Engineer: The target is a Tim44-like domain-containing protein from Actinoplanes: MLVSLYDDATEIKRTDPNIVLVEFLGAYLTDRDDQEAELYSCKAGVEFSQLREFRDEVKRVEVNYSVGIVVAWKNLSIQVLGNRATARVDIVRTISGGGEETFDPWKFEMSDEDGWRVCSADPA

The starting design is a 66-residue minibinder: NKEKLIRQLTVKLIRPIMKIVGRKIRKKYRETGDYDKLSEELKKVFQILDKILNKIARKIINKILD

How does it sit?

Analyst: All structures and binding outcomes here are computed predictions, not measurements. On binder helix 1, K19, R23 and R26 face an acidic patch formed by target E23, D31, D33 and E36. Helix 2 lies along the target's strands, with L38, S39 and L42 around target W73. Each step modifies the incumbent, the best design so far.

Engineer: Is K43→R predicted to strengthen or weaken binding?

Analyst: Predicted to strengthen it, so R43 is kept. Like lysine, this helix 2 arginine touches target T94 and forms a salt bridge with target E101. It also approaches the positive target K74, so the contacts don't explain the gain.

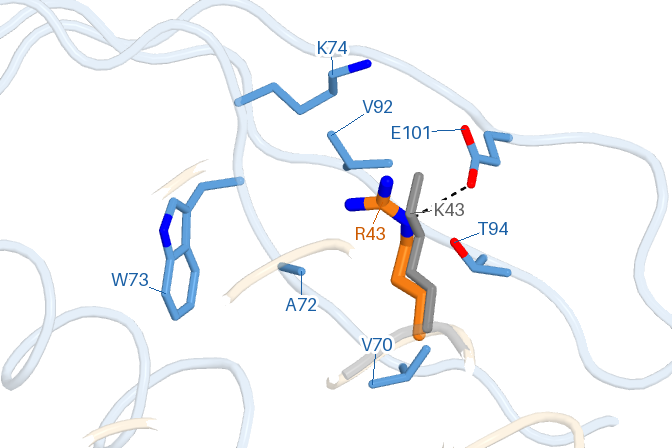
K43→R, with the old side chain gray, the new one orange, and target residues including K74, T94 and E101 blue. In every panel, a dashed line is a polar contact in that particular model; the description keeps to bonds found in a majority of the models.

Engineer: Characterise the binding outcome of R43→H.

Analyst: Impaired predicted binding; R43 stays. Histidine rests against target V92 and hydrogen-bonds to target T94, but loses the bridge to target E101. A long, positive side chain probably suits this position better.

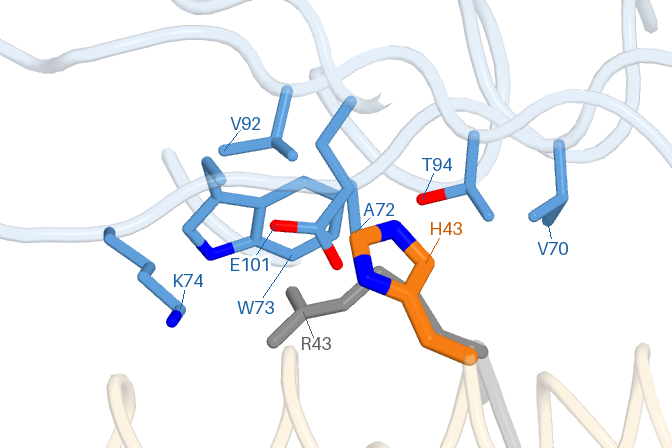
R43→H beside target V92, T94 and E101.

Engineer: Does Y35→F reduce affinity?

Analyst: No, predicted affinity seems steady, and the incumbent stands. On helix 2, either ring meets target N18, V22 and L76, and phenylalanine adds target I19. The hydroxyl appears dispensable.

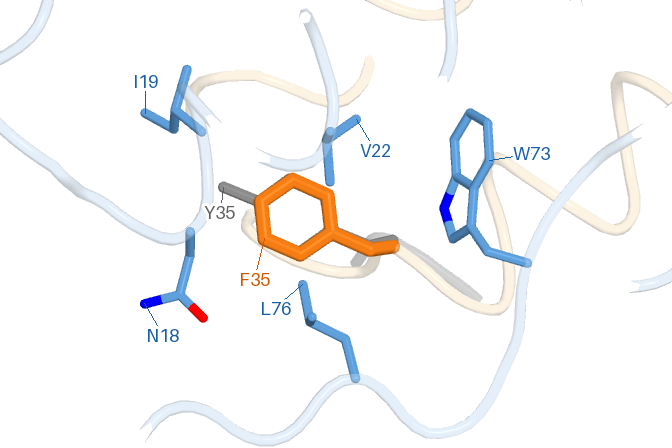
Y35→F among target N18, I19, V22 and L76.

Engineer: Do R7→M and S39→T together strengthen or weaken binding?

Analyst: They are predicted to weaken it, and both are dropped. On helix 1, methionine still touches target S66 but lacks arginine's hydrogen bond to target S96. Threonine keeps the bond to target W73's backbone and adds contact with target A72 and K74, while binder L42 loses target W73. Either substitution could be responsible.

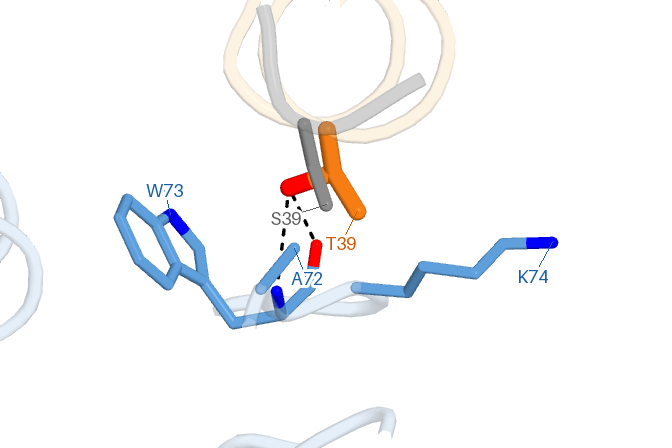
S39→T beside target A72, W73 and K74.

Engineer: What is the outcome of R30→K with L42→I?

Analyst: Improved predicted binding, and both carry forward. Lysine on helix 1 stays against target I19 but gives up a hydrogen bond to target E11's backbone. Isoleucine touches target W73 as leucine does, and binder Y35 gains a backbone hydrogen bond to that tryptophan. The helices may seat better, but neither substitution can take sole credit.

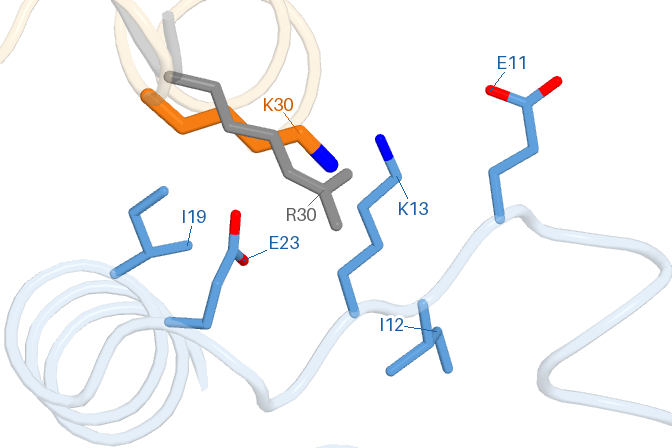
R30→K near target E11, I19 and E23.

Engineer: Does R23→D with Q47→M reduce affinity?

Analyst: Yes, predicted affinity falls sharply, so neither is kept. Aspartate replaces salt bridges to target D31, D33 and E36 with a negative charge beside that acidic patch. On helix 2, methionine touches target G99 but forfeits glutamine's hydrogen bonds to the backbone of target I95, G97 and G98. Both losses plausibly matter.

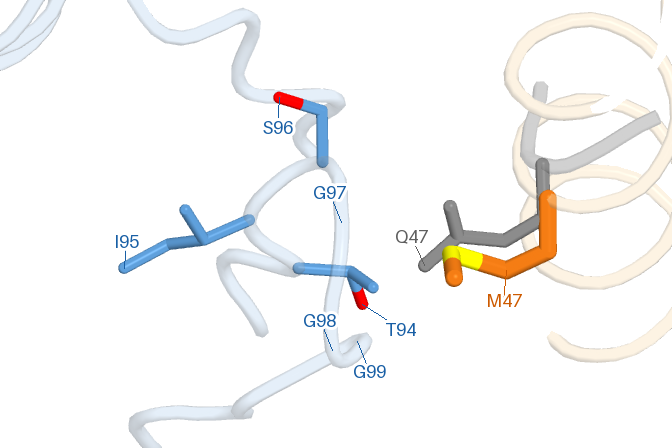
Q47→M beside target I95, G97, G98 and G99.

Engineer: Is D36→N expected to strengthen or weaken binding?

Analyst: Expected to weaken it greatly; D36 stays. This helix 2 aspartate lies against target K74 and hydrogen-bonds to target N75's backbone, whereas asparagine only grazes them. Their sizes are similar, so charge probably matters: a carboxylate is a strong hydrogen-bond acceptor and complements the nearby lysine.

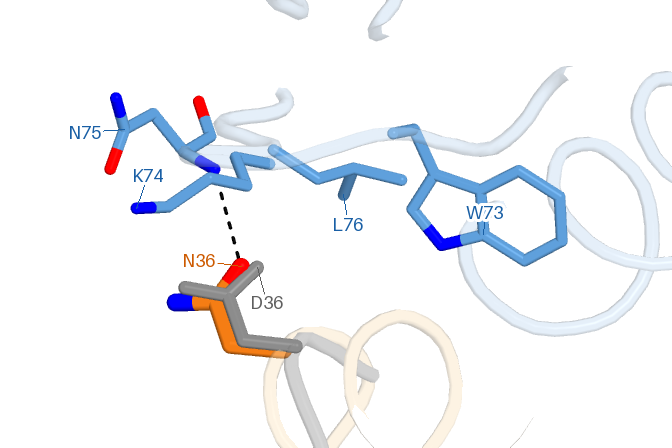
D36→N beside target K74 and N75.

Engineer: Characterise the outcome of L38→H.

Analyst: Severely impaired binding in the prediction, so L38 remains. Histidine keeps contact with target W73 and adds target A72, but binder Y35 and I42 lose their hold on the tryptophan. A polar ring seems to disrupt this hydrophobic cluster.

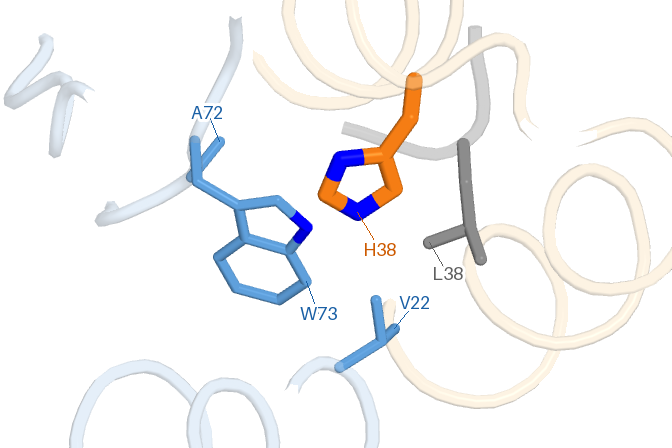
L38→H near target V22, A72 and W73.

Engineer: Does G22→S reduce affinity?

Analyst: No, predicted affinity increases, and S22 joins the incumbent. Glycine on helix 1 makes no lasting contact, while serine hydrogen-bonds to target D31. Binder Q8 also gains a bond to target S66. The small hydroxyl apparently fills an unused spot at the acidic patch.

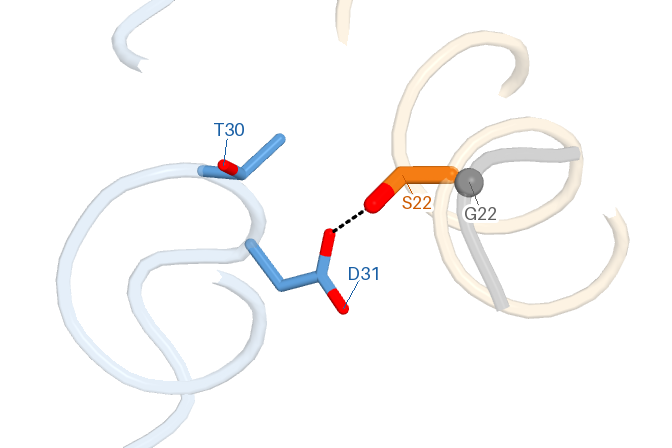
G22→S beside target T30 and D31.

Engineer: On this incumbent, does Y35→F strengthen or weaken binding?

Analyst: Neither; predicted binding stays about the same, and the substitution is not adopted. Phenylalanine preserves tyrosine's contacts and adds target L76, while binder Q8 loses its bond to target S66. Again, either ring seems to serve.

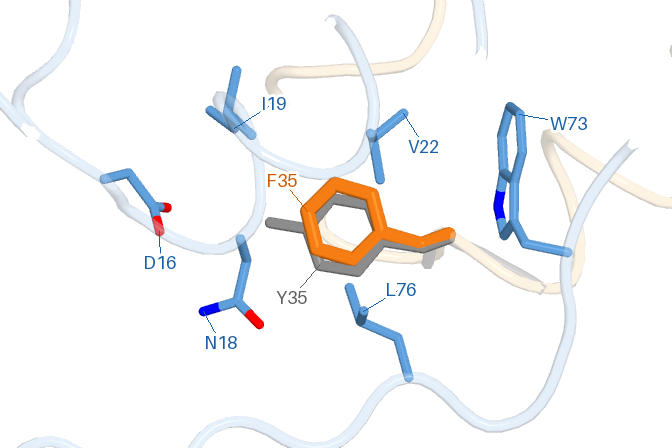
Y35→F near target V22, W73 and L76.

Engineer: How does Y35→T with S39→A fare?

Analyst: Predicted binding is impaired, and both are discarded. Threonine touches target V22 and L76 but no longer reaches target N18 and I19. Alanine cannot make serine's hydrogen bond to target W73's backbone. Reduced packing, the missing bond or both could explain it.

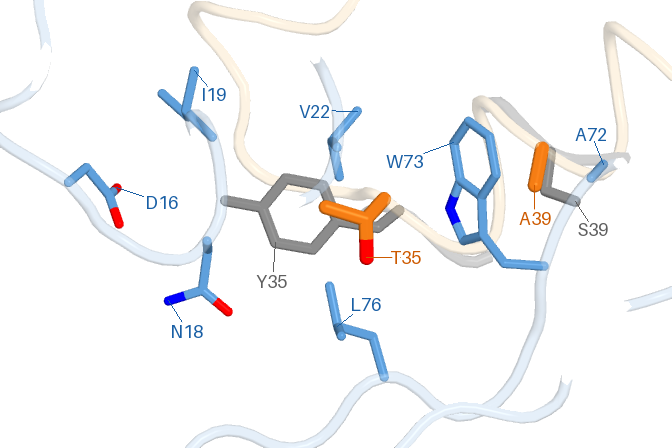
Y35→T and S39→A near target N18, I19, V22 and W73.

Engineer: Does R26→K with S39→F reduce affinity?

Analyst: Yes, computed affinity drops steeply, and the incumbent holds. There, R26 bridges to target E23, D31 and E36, and S39 bonds to target W73's backbone. The variant cannot be placed reliably, so its contacts are unknown. Phenylalanine may be too bulky for serine's place, but lysine could also contribute.

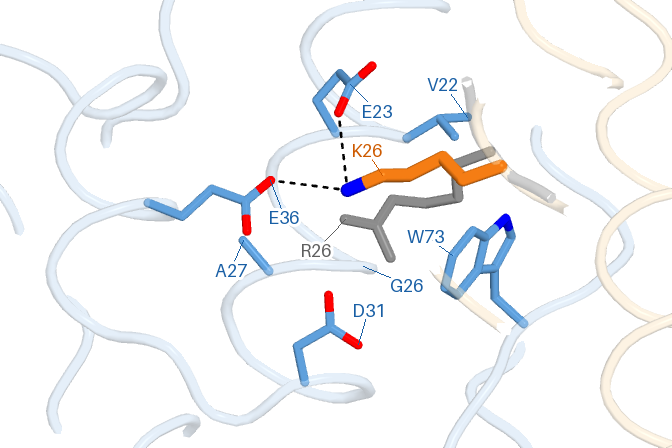
R26→K with target E23, D31 and E36.

Engineer: Do Y35→F and D50→H strengthen or weaken binding?

Analyst: They are predicted to strengthen it, and both are kept. Phenylalanine again adds target L76. Histidine on helix 2 stays against target S96 but loses aspartate's hydrogen bond to target G97's backbone. Binder Q47 gains a bond there, and binder R7 gains one to target S66's backbone. Since Y35→F alone is neutral on the same incumbent, D50→H probably drives the gain, at least alongside F35.

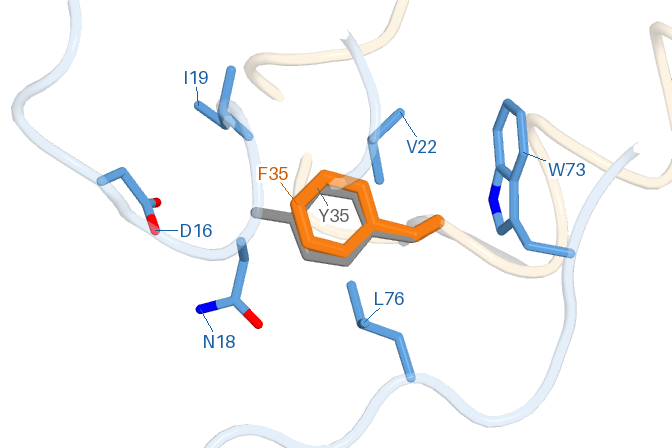
Y35→F with target N18, I19, V22 and L76.

Engineer: Characterise the outcome of K30→R.

Analyst: Essentially unchanged predicted binding, so K30 stays. Both residues touch target I19 and bridge to target E23. Arginine bonds to target E11's backbone but nears the positive target K13, effects that may cancel.

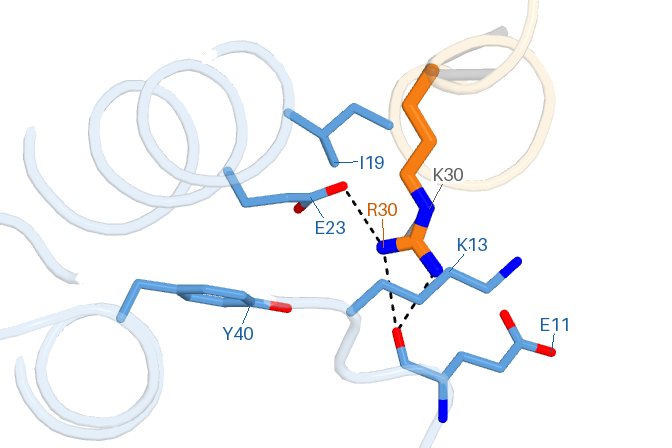
K30→R near target E11, K13, I19 and E23.

Engineer: Does V11→I with I42→L reduce affinity?

Analyst: No, modelled affinity seems steady, and neither is adopted. On helix 1, isoleucine adds target S66 to valine's contacts with target V67 and G68, while leucine still meets target W73. Binder K30 loses its salt bridge, and binder R43 and F46 lose target T94, so gains and losses may offset each other.

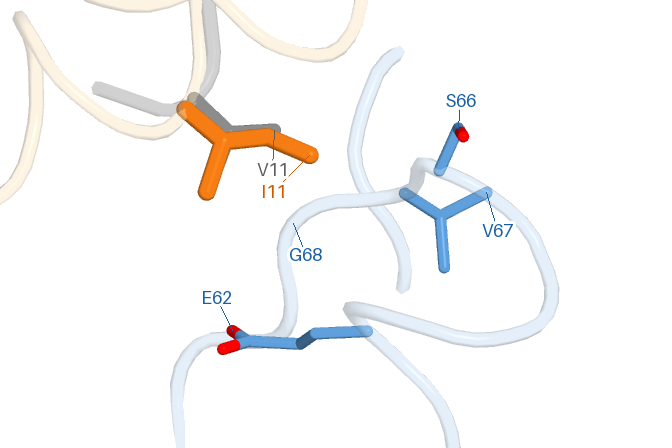
V11→I beside target S66, V67 and G68.

Engineer: Do S22→G and I42→L strengthen or weaken binding?

Analyst: They are predicted to weaken it, so the incumbent stands. Leucine maintains contact with target W73, but glycine gives up the hydrogen bond to target D31. Serine's earlier benefit makes that the likelier cause, though I42→L is not tested alone.

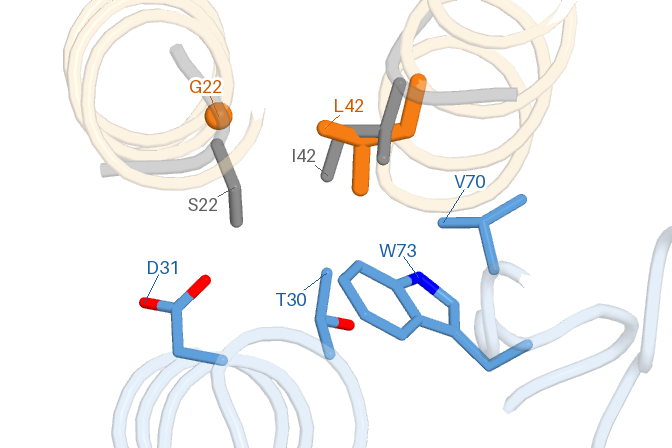
S22→G and I42→L with target D31 and W73.

Engineer: Which design is best overall?

Analyst: The one carrying G22→S, R30→K, Y35→F, L42→I, K43→R and D50→H. Its predicted binding is far better than the starting design's, and its interface is modelled with confidence: NKEKLIRQLTVKLIRPIMKIVSRKIRKKYKETGDFDKLSEEIRKVFQILHKILNKIARKIINKILD

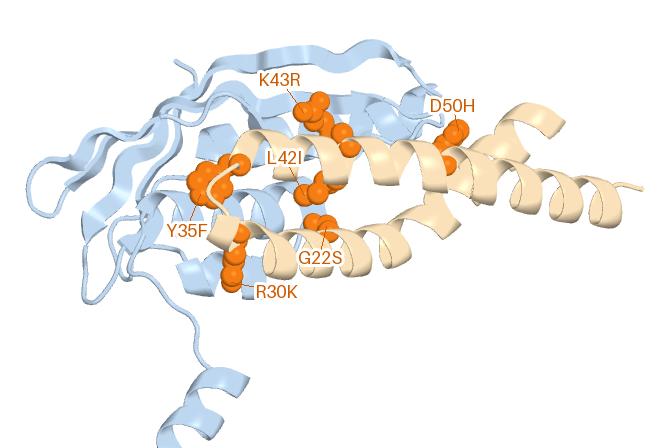
The final complex, with the target pale blue, the binder pale orange, and side chains that differ from the start as orange spheres.

Engineer: What does this target want from a binder?

Analyst: On helix 1, the predictions favor positive side chains facing the target's acidic patch, as K19, R23 and R26 do, and a small hydrogen-bond donor at 22 for target D31. Position 30 accepts lysine or arginine.

On helix 2, they favor an aromatic ring at 35, aspartate at 36, and aliphatic residues at 38 and 42 against target W73, with serine at 39 bonding to its backbone. Arginine at 43 reaches target E101, while F46, Q47 and H50 cover the area around target S96.

The clearest things to avoid are neutralising D36 and placing histidine at 38 or 43. Paired substitutions also argue, less directly, against an acid at 23, lysine at 26, methionine at 7 or 47, a small residue at 35, and replacing S39.